A minibinder and its variants against the Ligilactobacillus replisome organizer

The starting design is a helical minibinder of 65 residues that rests its first and third helices against a mostly helical surface of its target, the replisome organizer from Ligilactobacillus. The structures and binding effects described here all come from computation, and none has been measured.

The target sequence, which may be one domain of the protein: MARKRMISREVIETDNFYSLSKDAQALYLHLNINADDDGFVDNALMTCRMLGIKIAAINELVTLGYLIKVNNGVYLIRHWLLNNNKIPNDRYKESIYKEFLDNNIIYDEESENKIYELREPEEQEQDKH

The starting binder: HPSLEERIRRILIREGREGAEKYPSAREELEKAIKYLEENKLNIKELAQMAVKLYELIDDAEEAQ

Co-folded model of the target and the binder:
């Protein structure tokens, strides 16, 4: 059954968003509709294939701050709480990725910026190759 | 705290360098993109265009391998 999602003007009507490629803008809209109630999307690669959009558009969205990469194929919409108000408890379906949110993401529910942020790792000892 | 533009620029340079090491077929073009990013103060629109170019180079190189 089709779901309806909202997208905040605070996210879309910005120079940052307008600067995204057309493909990345279209992809973002589709990912926002496809997201679960916590803002996770696990069909981003399929969505790219269905739209005829290169996977590079996903990386563009990550680098420009619209997606958080969870793992290979799973992403979190950074502005989910700005885009969609809190879903009433009687309709809310917890994401199967909820553990990632609890362990890796912080946000300030008391500010106007209800933006998901990756928790800063304590100290990175792994080299990047 | 660096601006949004500077954060994006640093990410693109880092990922461009990593791509150039990983994908010899894209190295020359990635190094041109890195040099352009290093030599210019780019606004968000220009950075987004560079991101598209850089990630398409990486994706094309990965598919060719």

From helix 1, binder Ile8, Ile11 and Leu12 cover target Thr63 and Leu64. Helix 3 runs from target Asn16 and Ser19 toward target Lys54 and Ala56, laying binder Tyr55 against a target helix on the way. Each design is made from the running best, initially this one, and compared with it. Mutations always refer to the binder.

The first design, p.Leu12Gln, replaces a helix 1 leucine that lies against target Thr63. This variant is predicted to lose affinity. It has no reliable bound position, so its contacts are unknown, but a polar amide probably covers the threonine's methyl group less well than leucine does.

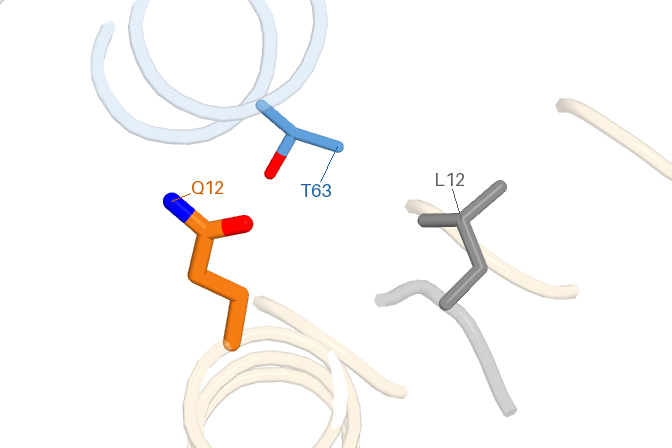
Close-up of p.Leu12Gln laid onto the earlier design's pose, with the old side chain in gray, the new one in orange and target Thr63 in blue. Here and below, any dashes link polar atoms that lie close in one sampled model; some don't hold up in repeat predictions, and the text doesn't count them.

The mutation p.Tyr55Asn removes a ring that spans target Ala56, Asn59, Glu60 and Thr63, along with a hydrogen bond to that threonine. If I had to sum up the prediction in a word, it'd be worse. The binder cannot be placed with confidence. Asparagine can form hydrogen bonds, but is likely too short to cover the same surface.

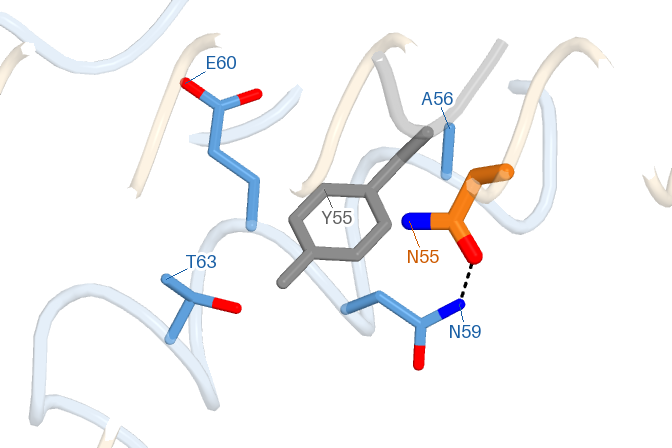
Binder p.Tyr55Asn beside target Ala56, Asn59, Glu60 and Thr63.

In p.Ala51Ile, a helix 3 alanine that only grazes target Glu60 and Leu64 becomes larger and branched. If this mutation is applied, binding is expected to go down. No dependable pose emerges, perhaps because the space beside those residues is too narrow for isoleucine.

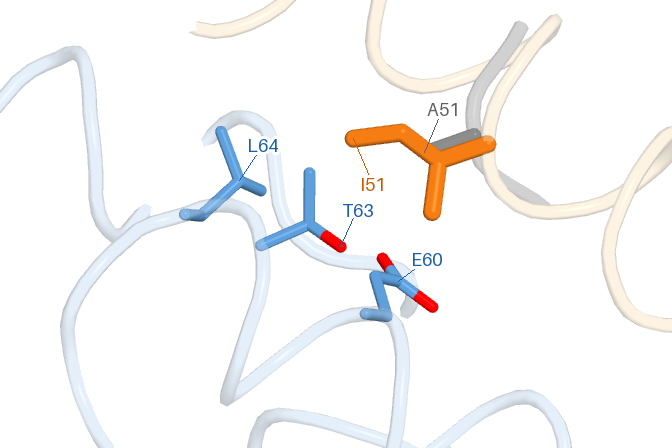
Binder p.Ala51Ile with target Glu60, Thr63 and Leu64.

Back on helix 1, p.Ile8Asn changes the isoleucine resting on target Leu64. Following this mutation, the target is predicted to be bound less well than by the running best. The placement is uncertain, and a plausible cause is that asparagine makes a poor partner for a hydrophobic leucine.

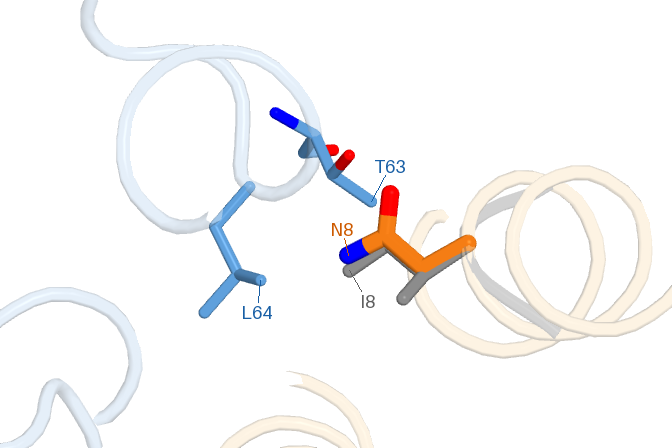
Binder p.Ile8Asn laid onto the earlier pose, near target Thr63 and Leu64.

With p.Tyr55Met, a flexible, nonpolar chain replaces the ring lying across target Ala56, Asn59, Glu60 and Thr63. With the running best as the baseline, this lowers computed affinity. No convincing complex results. Hydrophobicity alone seems insufficient, since methionine has neither tyrosine's flat face nor its hydroxyl.

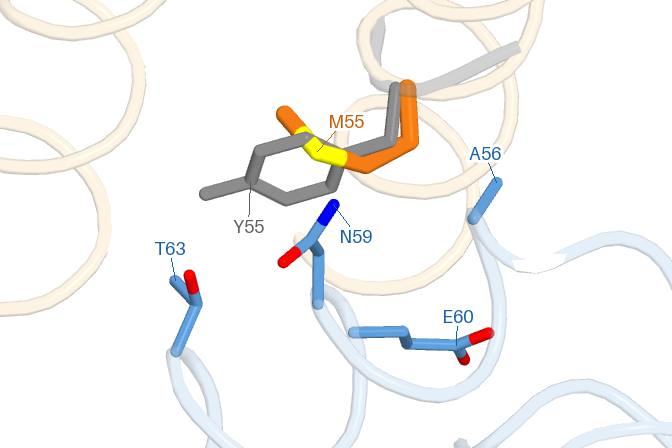
Binder p.Tyr55Met overlaid on the earlier pose, with target Ala56, Asn59, Glu60 and Thr63.

The mutation p.Tyr55Ser puts a small hydroxyl-bearing residue in place of the same tyrosine, the hydrogen-bond partner of target Thr63. The variant loses predicted affinity, and its pose is unresolved. Serine holds its hydroxyl close to the backbone, probably out of the threonine's reach.

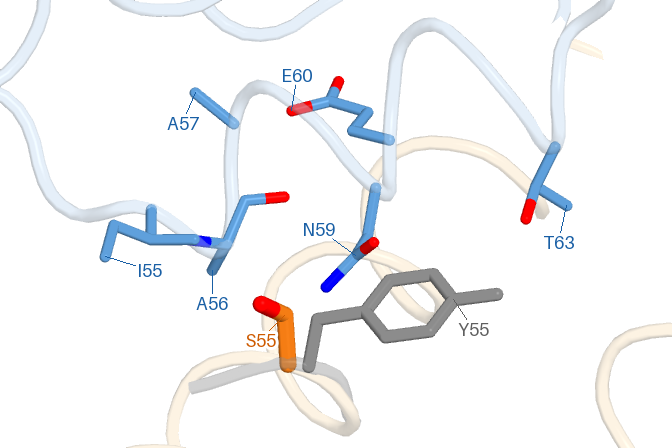
Binder p.Tyr55Ser laid onto the earlier pose, among target residues including Ala56, Asn59, Glu60 and Thr63.

The design p.Val52Asn + p.Asp59Glu alters two helix 3 residues. The valine just brushes target Ser21 and Glu60, while the aspartate sits against target Ala56 and hydrogen-bonds to its backbone. If I had to sum up this prediction briefly, it'd be much better, and the pair is carried forward in the new running best. Binder Asn52 hydrogen-bonds to target Glu60. Binder Glu59 lies along target Lys54 and Ile55 and hydrogen-bonds to the backbone of target Ile55 and Ala56. Backbone NH groups at the start of a helix suit a carboxylate, and the longer glutamate may reach them more easily. Because the mutations come together, neither can claim the gain alone.

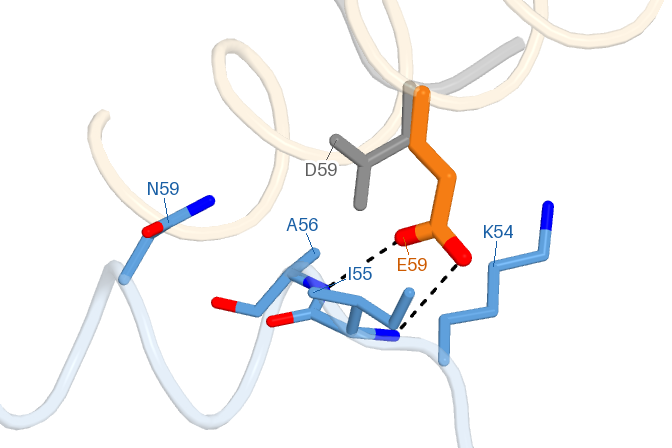
Binder p.Asp59Glu with target Lys54, Ile55, Ala56 and Asn59.

Next, p.Ile44Glu puts a charge where isoleucine meets target Asn16. If it is applied, binding is expected to fall sharply. The variant finds no settled position, which may reflect both lost packing and the cost of pulling a carboxylate out of water.

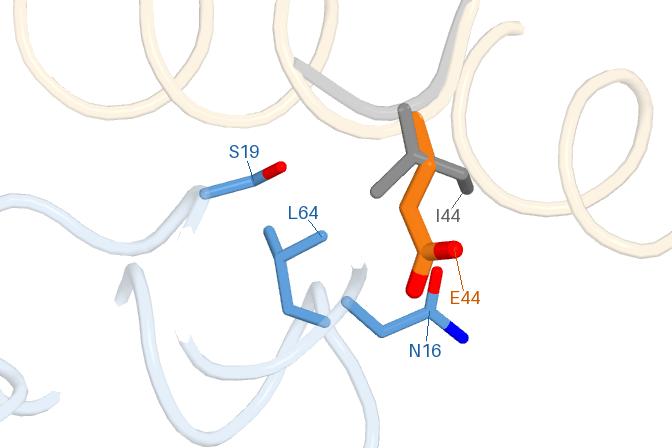
Binder p.Ile44Glu overlaid on the earlier pose, near target Asn16, Ser19 and Leu64.

The mutation p.Asp60Glu lengthens the acid that forms a salt bridge with target Lys54. Following it, the target is predicted to be bound far less well than by the running best. There is no trustworthy pose to explain so large a loss. Since the charge is unchanged, side-chain geometry is the natural suspect.

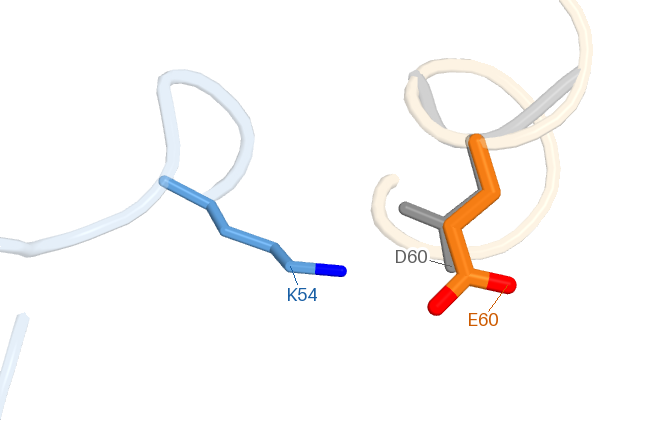
Binder p.Asp60Glu laid onto the earlier pose, beside target Lys54.

In p.Glu59Gln, an amide replaces the carboxylate that hydrogen-bonds to the backbone of target Ile55 and Ala56. Relative to the running best, this lowers modelled affinity. Glutamine keeps those bonds and the packing against target Lys54 and Ile55, so the contacts alone do not explain the drop. A negative charge probably helps beside the lysine and the backbone NH groups.

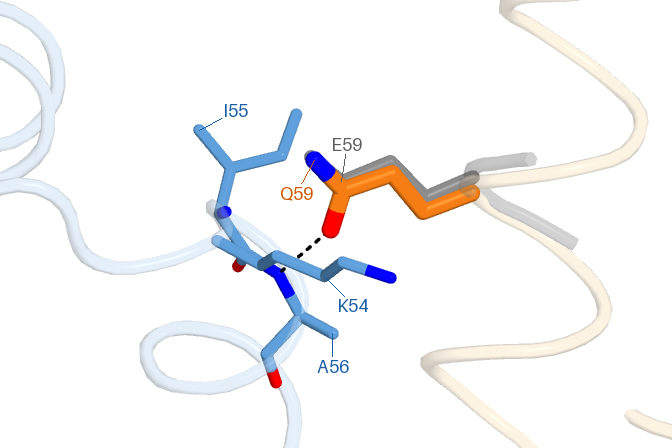
Binder p.Glu59Gln with target Lys54, Ile55 and Ala56.

The design p.Lys45Thr + p.Ala48Met changes a lysine that scarcely reaches target Ser19 and an alanine that sits against it. This variant is predicted to lose a great deal of affinity, and it cannot be reliably positioned. Methionine may crowd the serine, though losing the lysine could also contribute.

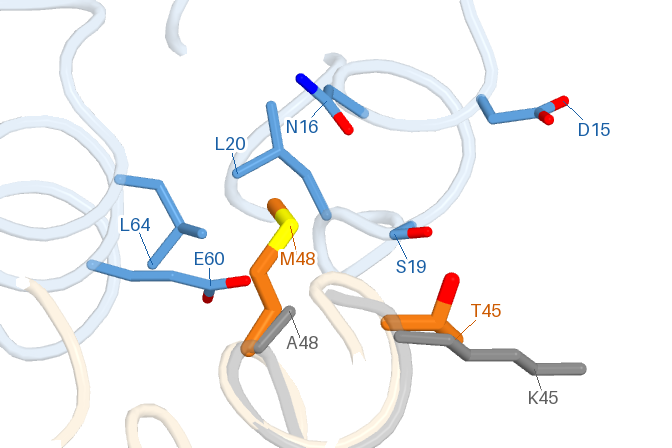
Binder p.Lys45Thr + p.Ala48Met overlaid on the earlier pose, with target residues including Asn16, Ser19 and Leu20.

The mutation p.Tyr55Phe removes only the hydroxyl from the tyrosine that lies along the target helix and hydrogen-bonds to target Thr63. In a word, the prediction is worse, and by a wide margin. No secure pose is found. With the ring retained, the result points to the hydroxyl and its hydrogen bond as important.

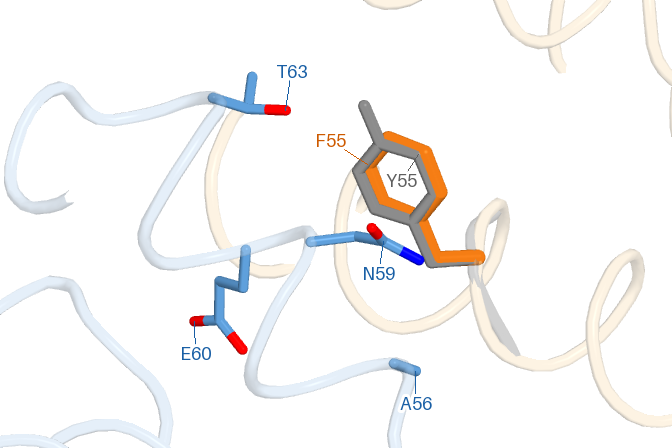
Binder p.Tyr55Phe beside target Ala56, Asn59, Glu60 and Thr63.

With p.Asp60Tyr, an aromatic ring replaces the aspartate paired with target Lys54. If this is applied, computed binding goes down. The tyrosine makes only glancing contact with the lysine, and the missing salt bridge is the likely cost.

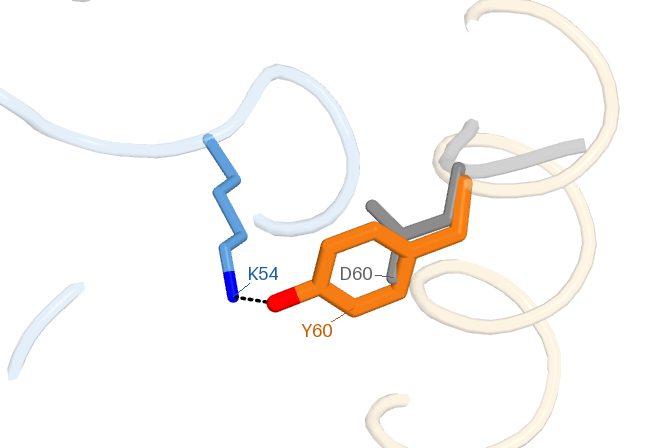
Binder p.Asp60Tyr beside target Lys54.

The mutation p.Glu18Lys reverses the charge of a helix 1 residue with no persistent target contact. Following it, the target is predicted to be bound better than by the running best, so the mutation is kept. The lysine has no lasting contact either, leaving the gain unexplained by the interface. An effect on the binder's own stability or overall charge is possible.

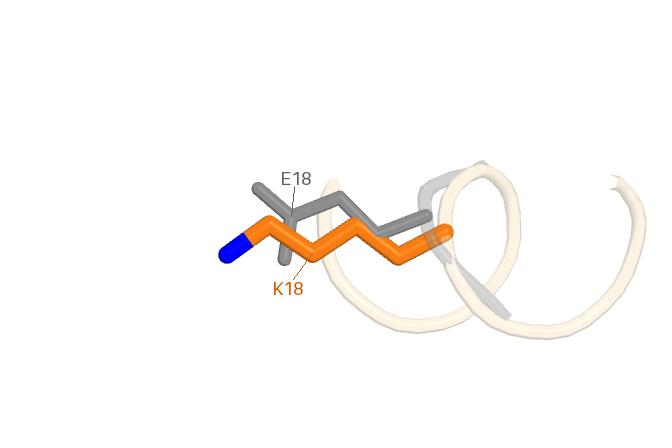
Binder p.Glu18Lys, with no target residue close enough to draw.

In p.Glu56Leu, a hydrophobic residue replaces a helix 3 glutamate that leans on target Lys54. Against the running best, this raises predicted affinity, and it too is carried forward. The leucine touches both target Lys54 and Ala56, and binder Glu63 gains a salt bridge with that lysine. Leucine probably suits the lysine's hydrocarbon stem and the alanine's methyl group, leaving the charged tip to neighbouring acids.

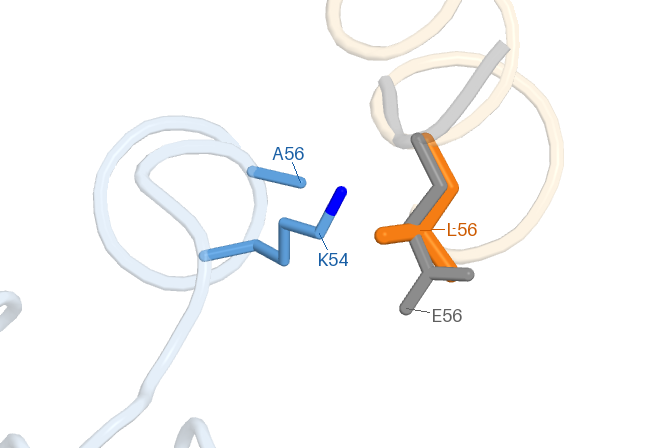
Binder p.Glu56Leu with target Lys54 and Ala56.

The mutation p.Ile11Gln changes a helix 1 isoleucine that rests on target Thr63. The variant loses modelled affinity. Glutamine only skims the threonine, suggesting that a branched, nonpolar side chain fits this spot more snugly.

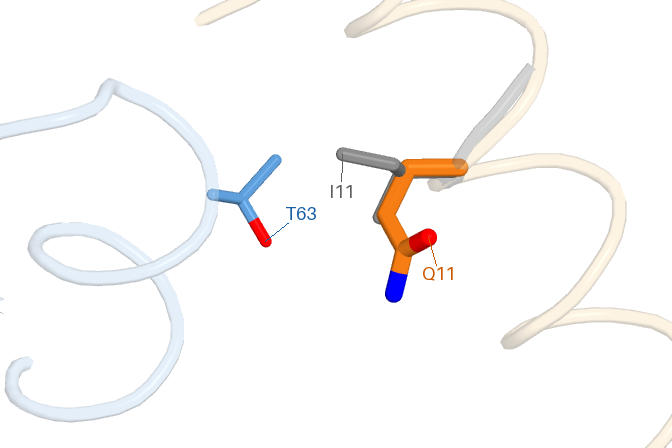
Binder p.Ile11Gln beside target Thr63.

The mutation p.Tyr55Asn now returns on the current running best, where the tyrosine still spans target Ala56, Asn59, Glu60 and Thr63. Summed up briefly, the prediction is much worse. Again no reliable pose appears, so the gains elsewhere apparently cannot stand in for the tyrosine.

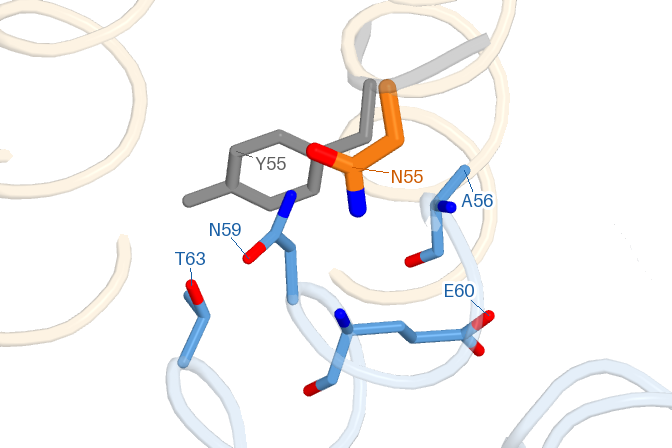
Binder p.Tyr55Asn laid onto the earlier pose, with target Ala56, Asn59, Glu60 and Thr63.

The best design overall carries p.Glu18Lys + p.Val52Asn + p.Glu56Leu + p.Asp59Glu. Its interface is modelled with confidence, and it is predicted to bind far better than the start.

Its sequence: HPSLEERIRRILIREGRKGAEKYPSAREELEKAIKYLEENKLNIKELAQMANKLYLLIEDAEEAQ

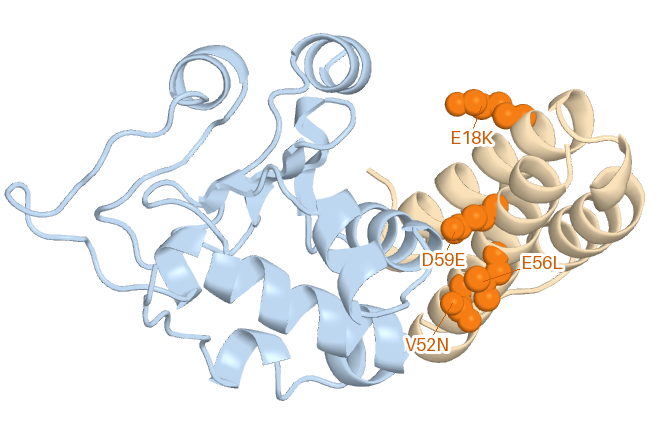
The whole final complex, with the target in pale blue, the binder in pale orange and the side chains that differ from the start as orange spheres.

Against this target, the predictions favor a tyrosine at binder position 55, with its ring along the target helix and a hydrogen bond to target Thr63. Asparagine, serine, methionine and even phenylalanine fall short. Around it they favor nonpolar contacts: binder Ile8 on target Leu64, binder Ile11 and Leu12 on target Thr63, and binder Ile44 on target Asn16.

Near target Lys54, they favor binder Leu56 for packing, binder Asp60 and Glu63 for salt bridges, and binder Glu59 for the backbone of target Ile55 and Ala56. Binder Asn52, which rests on target Ser21 in the final complex, is supported only together with Glu59, while binder Lys18 appears to help without steady contact. The predictions argue against polar replacements at binder positions 8, 11, 12 and 44, neutralizing position 59 or 60, and lengthening the acid at 60. They also favor keeping binder Ala51 small and, less certainly, Ala48 as well.